Mutating a Small Binder Against a Bacterial Kinase

The target is a kinase from Pseudomonadota, possibly a single domain of the protein. The site lies toward its C-terminal end, where strands, loops and helices present a mixture of hydrophobic and charged side chains. The binder is a helical miniprotein of 72 residues.

Target sequence: MLMVLGGLPGTGKTTIARELAARFPCAYLRIDTIEQALIRSAALEEVGPAGYAVACELARSNLALGMSVIADCVNPLPVTREAWRAVAASTSSGLLELEIVCSDPVEHRRRVESRKADISGHVPPTWEAVARHEYEAWTTSRLVIDSAVVSASEAATLILDRPRSQAAGE

Starting binder sequence: MASKADVREIARLISEAQEEDPDRGIYNAFAAIEEYAKTSNSPVAQRFLERFPDRDEKLTVQEVFRVLRELA

Here is the predicted structure of the unmutated complex.
């Protein structure tokens, strides 16, 4: 199964992704980690779409081996969302698309501004960068989780307790 | 004053309805929450529903969750 956790920086998607990853065997792919490794290794200033391209191929390989995958990324555009759908389709895998939001703008800003770097070389974004981040509204099916309403543990329970016999299997 | 269990159930109903139907999920969530309010006799669910007397088609998921957070 492929689980894609999307959302702006500071919404708690990485915290929820790690909580999910602790509860079952999976490959955890964080696009920020991949991008920082590419930048550091190749002395690049930017990687363009390469982070998503690498993550999609790693996801495809793991899914083909029967390993579940959690992808952790902003997932801001129809093109990135469609790329993950193509990965799931090409491996005949179940797909769960998540949108992590924080409905409390004061708390969201606080999380962004108090965030510490947890990836070598990665500088967490400013609130201004998050506020202007390219992020297209979703027009397709996704599971919306509000991290201002539920904790990461509660979110993981909501995600894993979904009816599985009719939806995606697992 | 809100029950944590009621807040979690309403959040789940919103999340699942939106996943099932991205165009009408918010409206479908209201139907599910009305049923929950009746069967559980939940004051939180009643108060939540009272915040939306006109269920305008332009309601966003973020607006609906914001109201739930304020009741939590």
């Amino acid at each position: 199964m492929l689980m894609v956790l999307g959302g702006l920086p500071g919404t708690g998607k990485t915290t929820i992704a790690r909580e999910l990853a602790a509860r079952f065997p999976c490959a955890y792919l964080r696009i920020d980690t991949i991008e920082q490794a590419l930048i550091r290794s190749a002395a690049l200033e930017e990687v363009g779409p390469a982070g998503y391209a690498v993550a999609c191929e790693l996801a495809r390989s793991n899914l083909a081996l029967g390993m579940s995958v959690i992808a952790d990324c902003v997932n801001p555009l129809p093109v990135t969302r469609e790329a993950w759908r193509a990965v799931a389709a090409s491996t005949s895998s179940g797909l769960l698309e998540l949108e992590i939001v924080c409905s409390d703008p004061v708390e969201h800003r606080r999380r962004v501004e108090s965030r510490k770097a947890d990836i070598s070389g990665h500088v967490p974004p400013t609130w201004e960068a998050v506020a202007r981040h390219e992020y297209e509204a979703w027009t397709t099916s996704r599971l919306v989780i509000d991290s201002a309403v539920v904790s990461a543990s509660e979110a993981a329970t909501l995600i894993l307790d979904r009816p599985r016999s009719q939806a995606a299997g697992e | 004053m809100a029950s944590k269990a009621d807040v979690r159930e309403i959040a789940r109903l919103i999340s699942e309805a939106q996943e099932e139907d991205p165009d009408r999920g918010i409206y479908n969530a209201f139907a599910a929450i009305e049923e929950y309010a009746k069967t559980s006799n939940s004051p939180v669910a009643q108060r939540f529903l009272e915040r939306f007397p006109d269920r305008d088609e332009k309601l966003t998921v973020q607006e609906v969750f914001r109201v739930l957070r304020e009741l939590a």

Every structure and binding outcome here is computed, and none has been measured. Each mutant is compared with the parent sequence, meaning the best design so far, and all mutations are in the binder. At the outset, the binder has no reliably predicted position on the target.

Q: Do A to Y at position 11, in the first helix, and F to W at position 65, in the fourth, make the binder stick better?

A: No, they make predicted binding worse. Both add aromatic bulk, which can help where there is a hollow to fill. But neither this mutant nor its parent settles reliably on the target, so we have no contacts to explain the result and cannot blame either mutation alone. We keep the starting sequence.

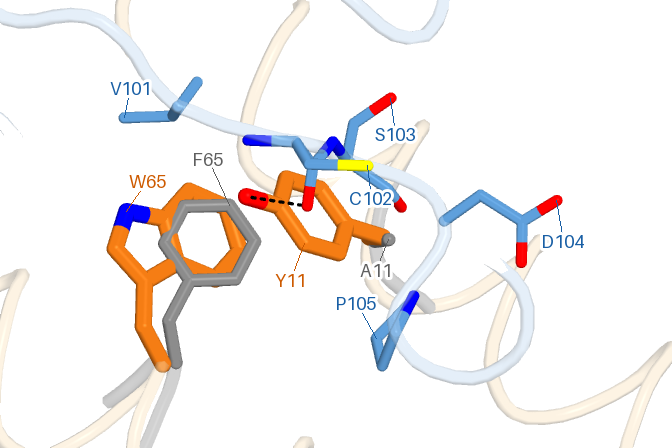
A to Y at position 11 and F to W at position 65 near target residues V101 to P105, with the old binder laid onto the new pose, old side chains gray, new ones orange and target residues blue. In every panel, a dashed line is a polar contact in that particular model; the text goes by what most predictions agree on, which may be fewer bonds.

Q: Good or bad for binding: A to V at position 11 together with F to R at position 65?

A: Bad, by prediction. One mutation puts a branched side chain into the first helix, and the other trades an aromatic ring for a positive charge. Again the placement is too uncertain to show which matters, and the parent sequence stands.

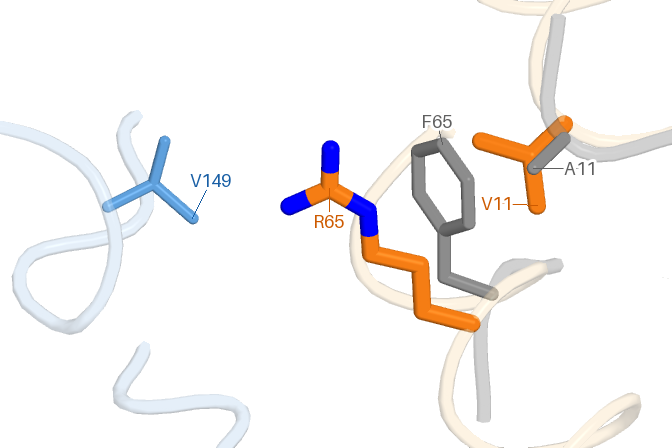
A to V at position 11 and F to R at position 65, with target V149 and the old binder laid onto the new pose.

Q: After A to Q at position 72, the last residue of the chain, does the binder attach better than before?

A: Yes, it is predicted to attach better. The binder now takes up a definite position, with its Q72 brushing A148 and V149 in a target loop. Glutamine has more reach than alanine and can form hydrogen bonds, though so light a touch hardly explains the gain. This mutant becomes the parent sequence.

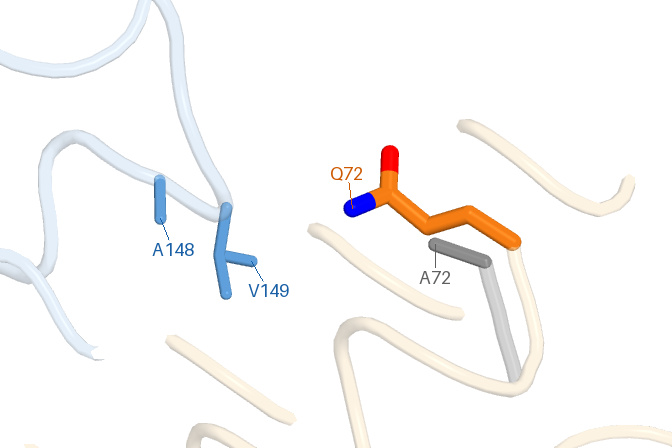
A to Q at position 72, with target A148 and V149.

Q: Could E to R at position 19, in the first helix, give the binder a tighter hold?

A: No, the modelled hold is far looser. In the parent, E19 forms a salt bridge with target R162, rests against target R142 and L143, and hydrogen-bonds through its backbone to target S141. With arginine there, the binder no longer has a dependable placement. The likely reason is that the mutation removes a favorable charge pair and brings a positive charge into a patch already rich in arginine. We keep E19.

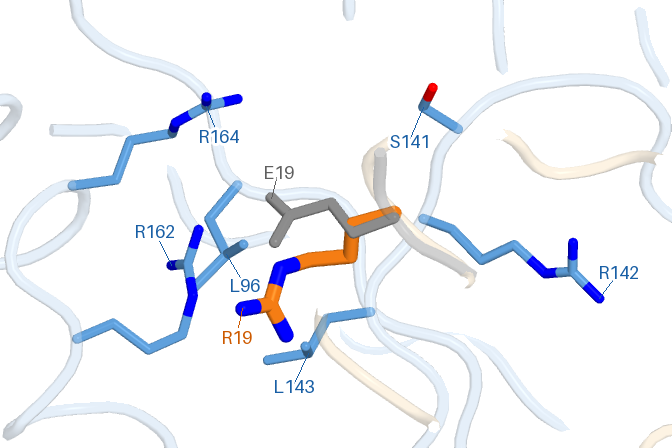
E to R at position 19, laid onto the earlier design's pose, with target S141, R142, L143, R162 and R164.

Q: Does K to E at position 38, in the second helix, reduce the binder's affinity?

A: No, it leaves predicted affinity about as it is. Neither side chain makes lasting contact with the target, which probably explains why this charge reversal matters so little. Binder E19 picks up a salt bridge with target R164, but without an overall gain, and the mutation is not carried forward.

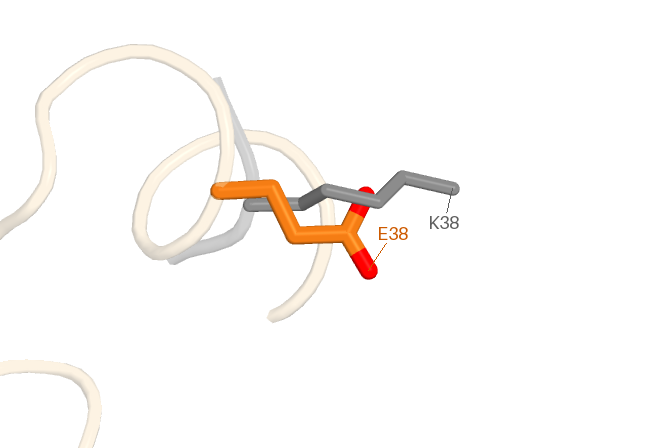
K to E at position 38, with no target residue close enough to be drawn.

Q: Does E to S at position 19 make the binder stick better?

A: No, it worsens predicted binding. Serine is short and neutral, so it cannot replace glutamate's salt bridge to target R162 or cover as much of target R142 and L143, and the binder's placement again becomes uncertain. Since serine brings no repelling charge, we can infer that glutamate itself contributes something useful. E19 stays.

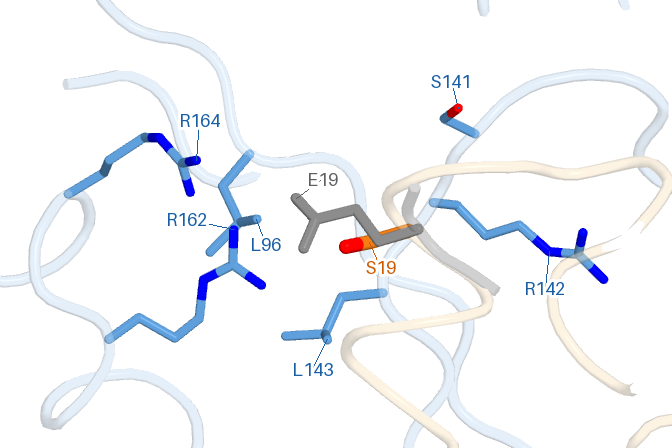
E to S at position 19, with target S141, R142, L143, R162 and R164.

Q: Good or bad for binding: A to E at position 11?

A: Very bad, in the prediction. The parent's A11 just grazes target V149 and V150, and with glutamate the binder loses its defined position. A larger, charged side chain is probably hard to accommodate against two valines. Tyrosine and valine here also appeared in weaker mutants, which is consistent with a shortage of room, although both came with a second mutation. We keep the alanine.

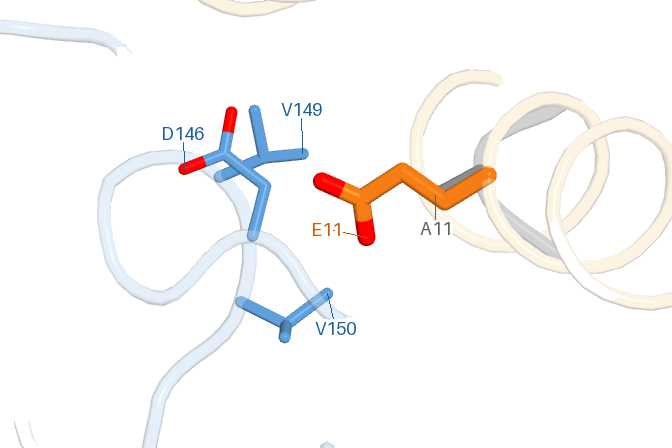
A to E at position 11, laid onto the earlier design's pose, with target D146, V149 and V150.

Q: After Q to R at position 46, in the third helix, and Q to Y at position 62, in the fourth, does the binder attach better?

A: Yes, it is predicted to attach far better. Binder Q62 only skimmed target V101 and S103, whereas Y62 lies against target C102 and S103 and hydrogen-bonds to the backbone of C102. Tyrosine offers a broad ring and a polar tip, which suits a surface with exposed backbone. Elsewhere, binder E19 gains a salt bridge with target R164, and binder Q72 a hydrogen bond to the backbone of target A148.

Position 46 has no sustained contact before or after. That makes tyrosine the more visible explanation, but the two mutations are not tested apart. Both enter the parent sequence.

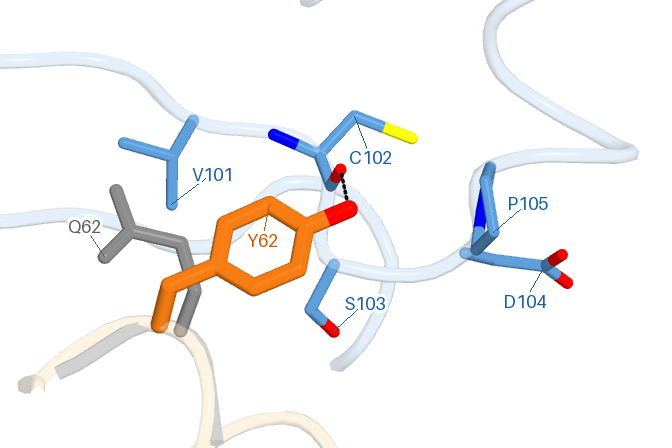
Q to Y at position 62, with target V101, C102, S103, D104 and P105.

Q: Could K to R at position 4, in the first helix, together with Q to L at position 72 give a tighter hold?

A: Yes, the computed hold is tighter. Binder K4 had no persistent partner, but R4 forms a salt bridge with target E154 and a hydrogen bond to the backbone of target V149. Arginine's broad charged end is well suited to serving two partners at once. Leucine at 72 gives up glutamine's hydrogen bond and only lightly touches target A148 and V149. Meanwhile, binder Y62 gains a hydrogen bond to target R142, and binder R69 loses a salt bridge with target D104. The credit belongs to the pair, and we carry both forward.

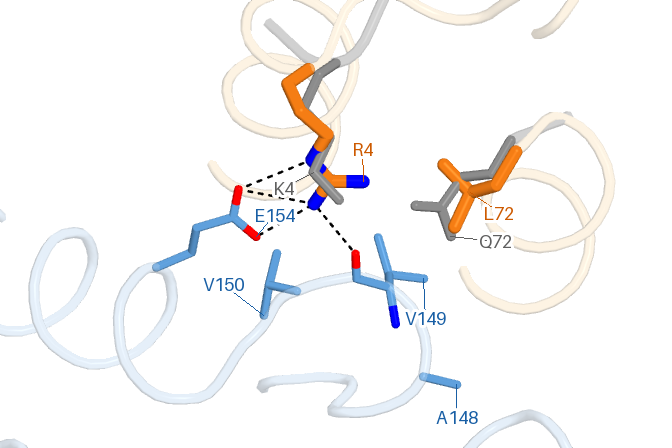
K to R at position 4 and Q to L at position 72, with target A148, V149, V150 and E154.

Q: Does D to E at position 23, in the loop after the first helix, reduce affinity?

A: No, predicted affinity is essentially unchanged. The side chain keeps its charge and grows by one carbon, and neither version engages the target steadily. The parent keeps D23.

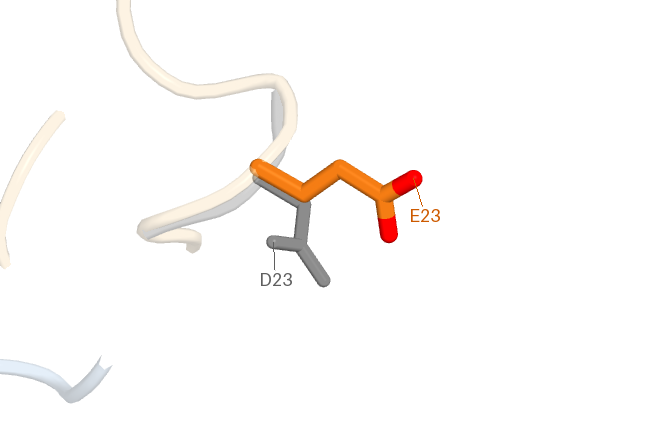
D to E at position 23, with no target residue near enough to be drawn.

Q: Does R to Y at position 8, in the first helix, make the binder stick better?

A: Yes, it improves predicted binding. Binder R8 lay against target E154 and formed a salt bridge with it. Y8 gives up that bridge but still rests on E154, and it adds both packing against target L158 and a hydrogen bond to that leucine's backbone. The ring probably suits this partly hydrophobic helix face, and with binder R4 already paired to E154, a second positive charge may be dispensable. Y8 joins the parent sequence.

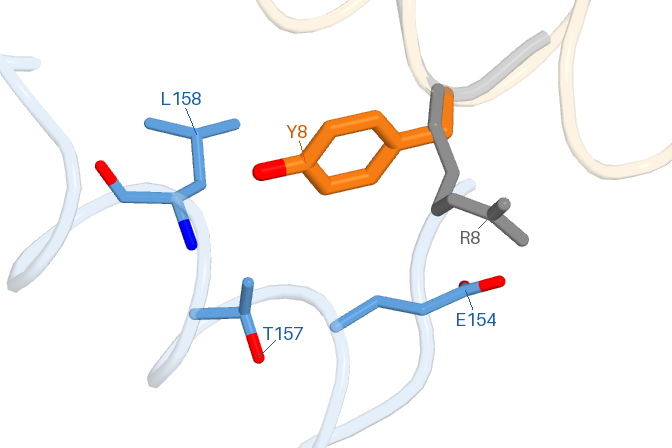
R to Y at position 8, with target E154, T157 and L158.

Q: Good or bad for binding: R to K at position 69, in the fourth helix?

A: Very bad, as modelled. Binder R69 spans two target loops, hydrogen-bonding to the backbone of S103 and lying against D104, A148 and V149. Lysine keeps contact with D104 and A148, but loses V149 and moves its hydrogen bond to the backbone of A148. Binder R66 takes up a bond to the target's S103 backbone, evidently without making up the loss. Since the charge is the same, arginine's length and flat end are probably what count. We keep R69.

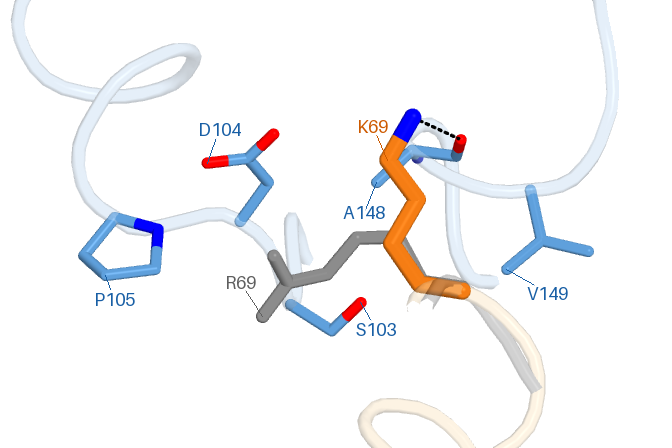
R to K at position 69, with target S103, D104, P105, A148 and V149.

Q: After L to V at position 72, does the binder attach better?

A: No, it is expected to attach about as before. The shorter valine loses leucine's faint contact with target A148 and V149, which suggests that this contact contributes little in the present parent. L72 remains.

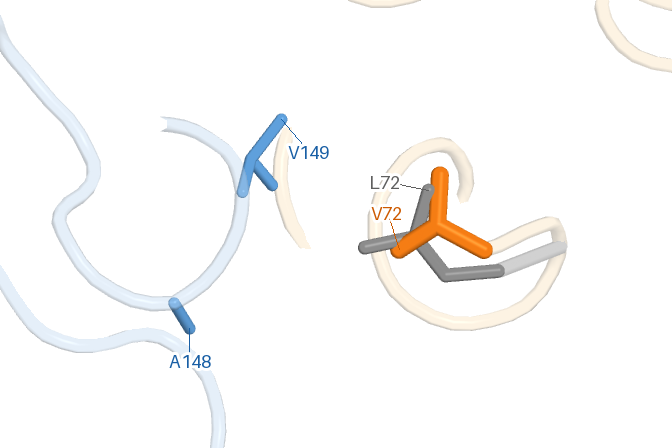
L to V at position 72, with target A148 and V149.

Q: Could V to A at position 7, in the first helix, give a tighter hold?

A: No, the predicted hold is much looser. Binder V7 only grazes target V149, and alanine loses that touch, while binder L72 settles more firmly against V149. These small shifts do not explain so large a drop. Valine may help support the binder's own helix packing, but that is conjecture. V7 stays.

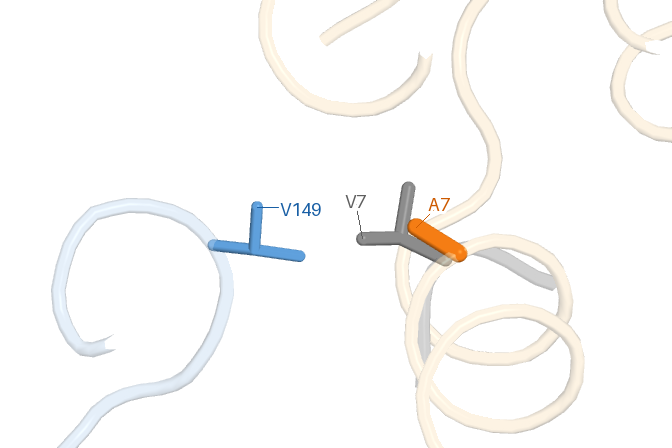
V to A at position 7, with target V149.

Q: Do S to I at position 15 and E to L at position 19, both in the first helix, reduce affinity?

A: Yes, they reduce predicted affinity. Binder S15 sat against target L143 and hydrogen-bonded to the backbone of target V144. Isoleucine loses that bond, while touching target L143, I145 and L158. Leucine at 19 lies against target L143 and R162, but lacks glutamate's salt bridge and its contacts with S141 and R142.

The neighbors shift too. Binder Q18 now meets target L143 and V144 and bonds to the V144 backbone, while binder Y8 loses its hydrogen bond to target L158, binder P22 leaves target T140, and binder R69 leaves target V149. The added hydrophobic contact apparently fails to repay these losses. This fits the other substitutions of E19, though we cannot separate the two mutations. Neither is kept.

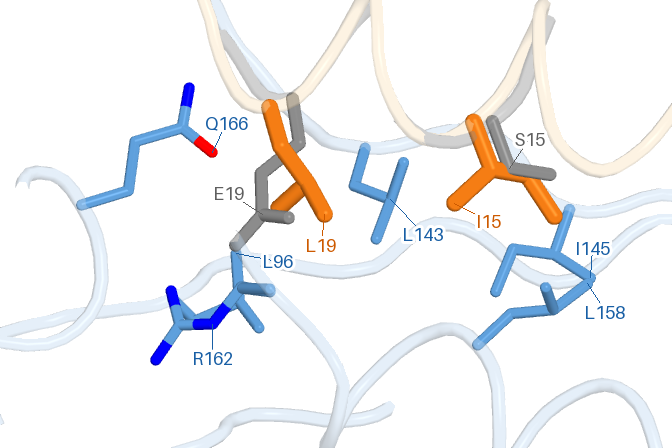
S to I at position 15 and E to L at position 19, with target L143, I145, L158 and R162 and the old binder laid onto the new pose.

The best design overall is therefore the mutant that introduced Y8. Relative to the start, it carries K to R at position 4, R to Y at position 8, Q to R at position 46, Q to Y at position 62 and A to L at position 72. It is predicted to bind far better than the starting design, with a confidently modelled interface.

Final binder sequence: MASRADVYEIARLISEAQEEDPDRGIYNAFAAIEEYAKTSNSPVARRFLERFPDRDEKLTVYEVFRVLRELL

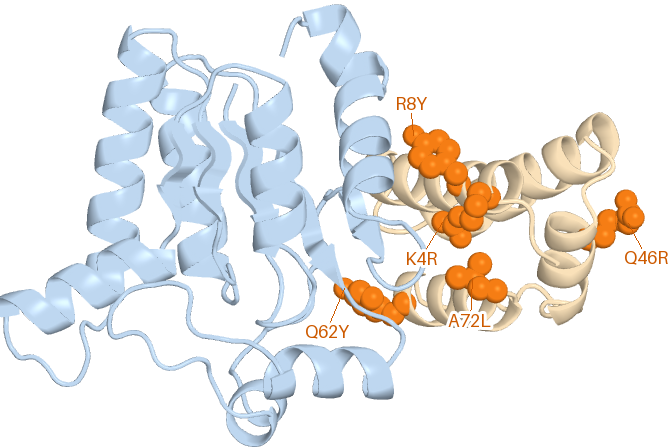
The whole final complex, with the target pale blue, the binder pale orange and the side chains that differ from the start as orange spheres.

What, then, does this target want? The predictions favor an interface carried by the binder's first and fourth helices. On the first, they favor arginine at 4 to pair with target E154, tyrosine at 8 to cover target E154 and L158, and glutamate at 19 to pair with target R162. Between these, binder R12 rests on target L158, and the small, polar S15 bonds to the backbone of target V144. Just past the helix, binder P22 lies on target T140 and S141.

On the fourth helix, they favor arginine at 69 to span the two target loops, and tyrosine at 62, which in the final model lies against target E99 and V101 and hydrogen-bonds to E99 and R142. Hydrophobic side chains fill in the rest, with binder V61 on target V144, F65 on target V144 and D146, and L68 on target V149. The support for R4 and Y62 comes from paired mutations, and for R12, S15, P22, V61, F65 and L68 mainly from the modelled contacts.

The predictions argue against removing the negative charge at 19, putting a charge or probably more bulk at 11, shrinking valine at 7, and treating lysine as a stand-in for arginine at 69. The mutations tried at 23 and 38, away from the target, make little predicted difference.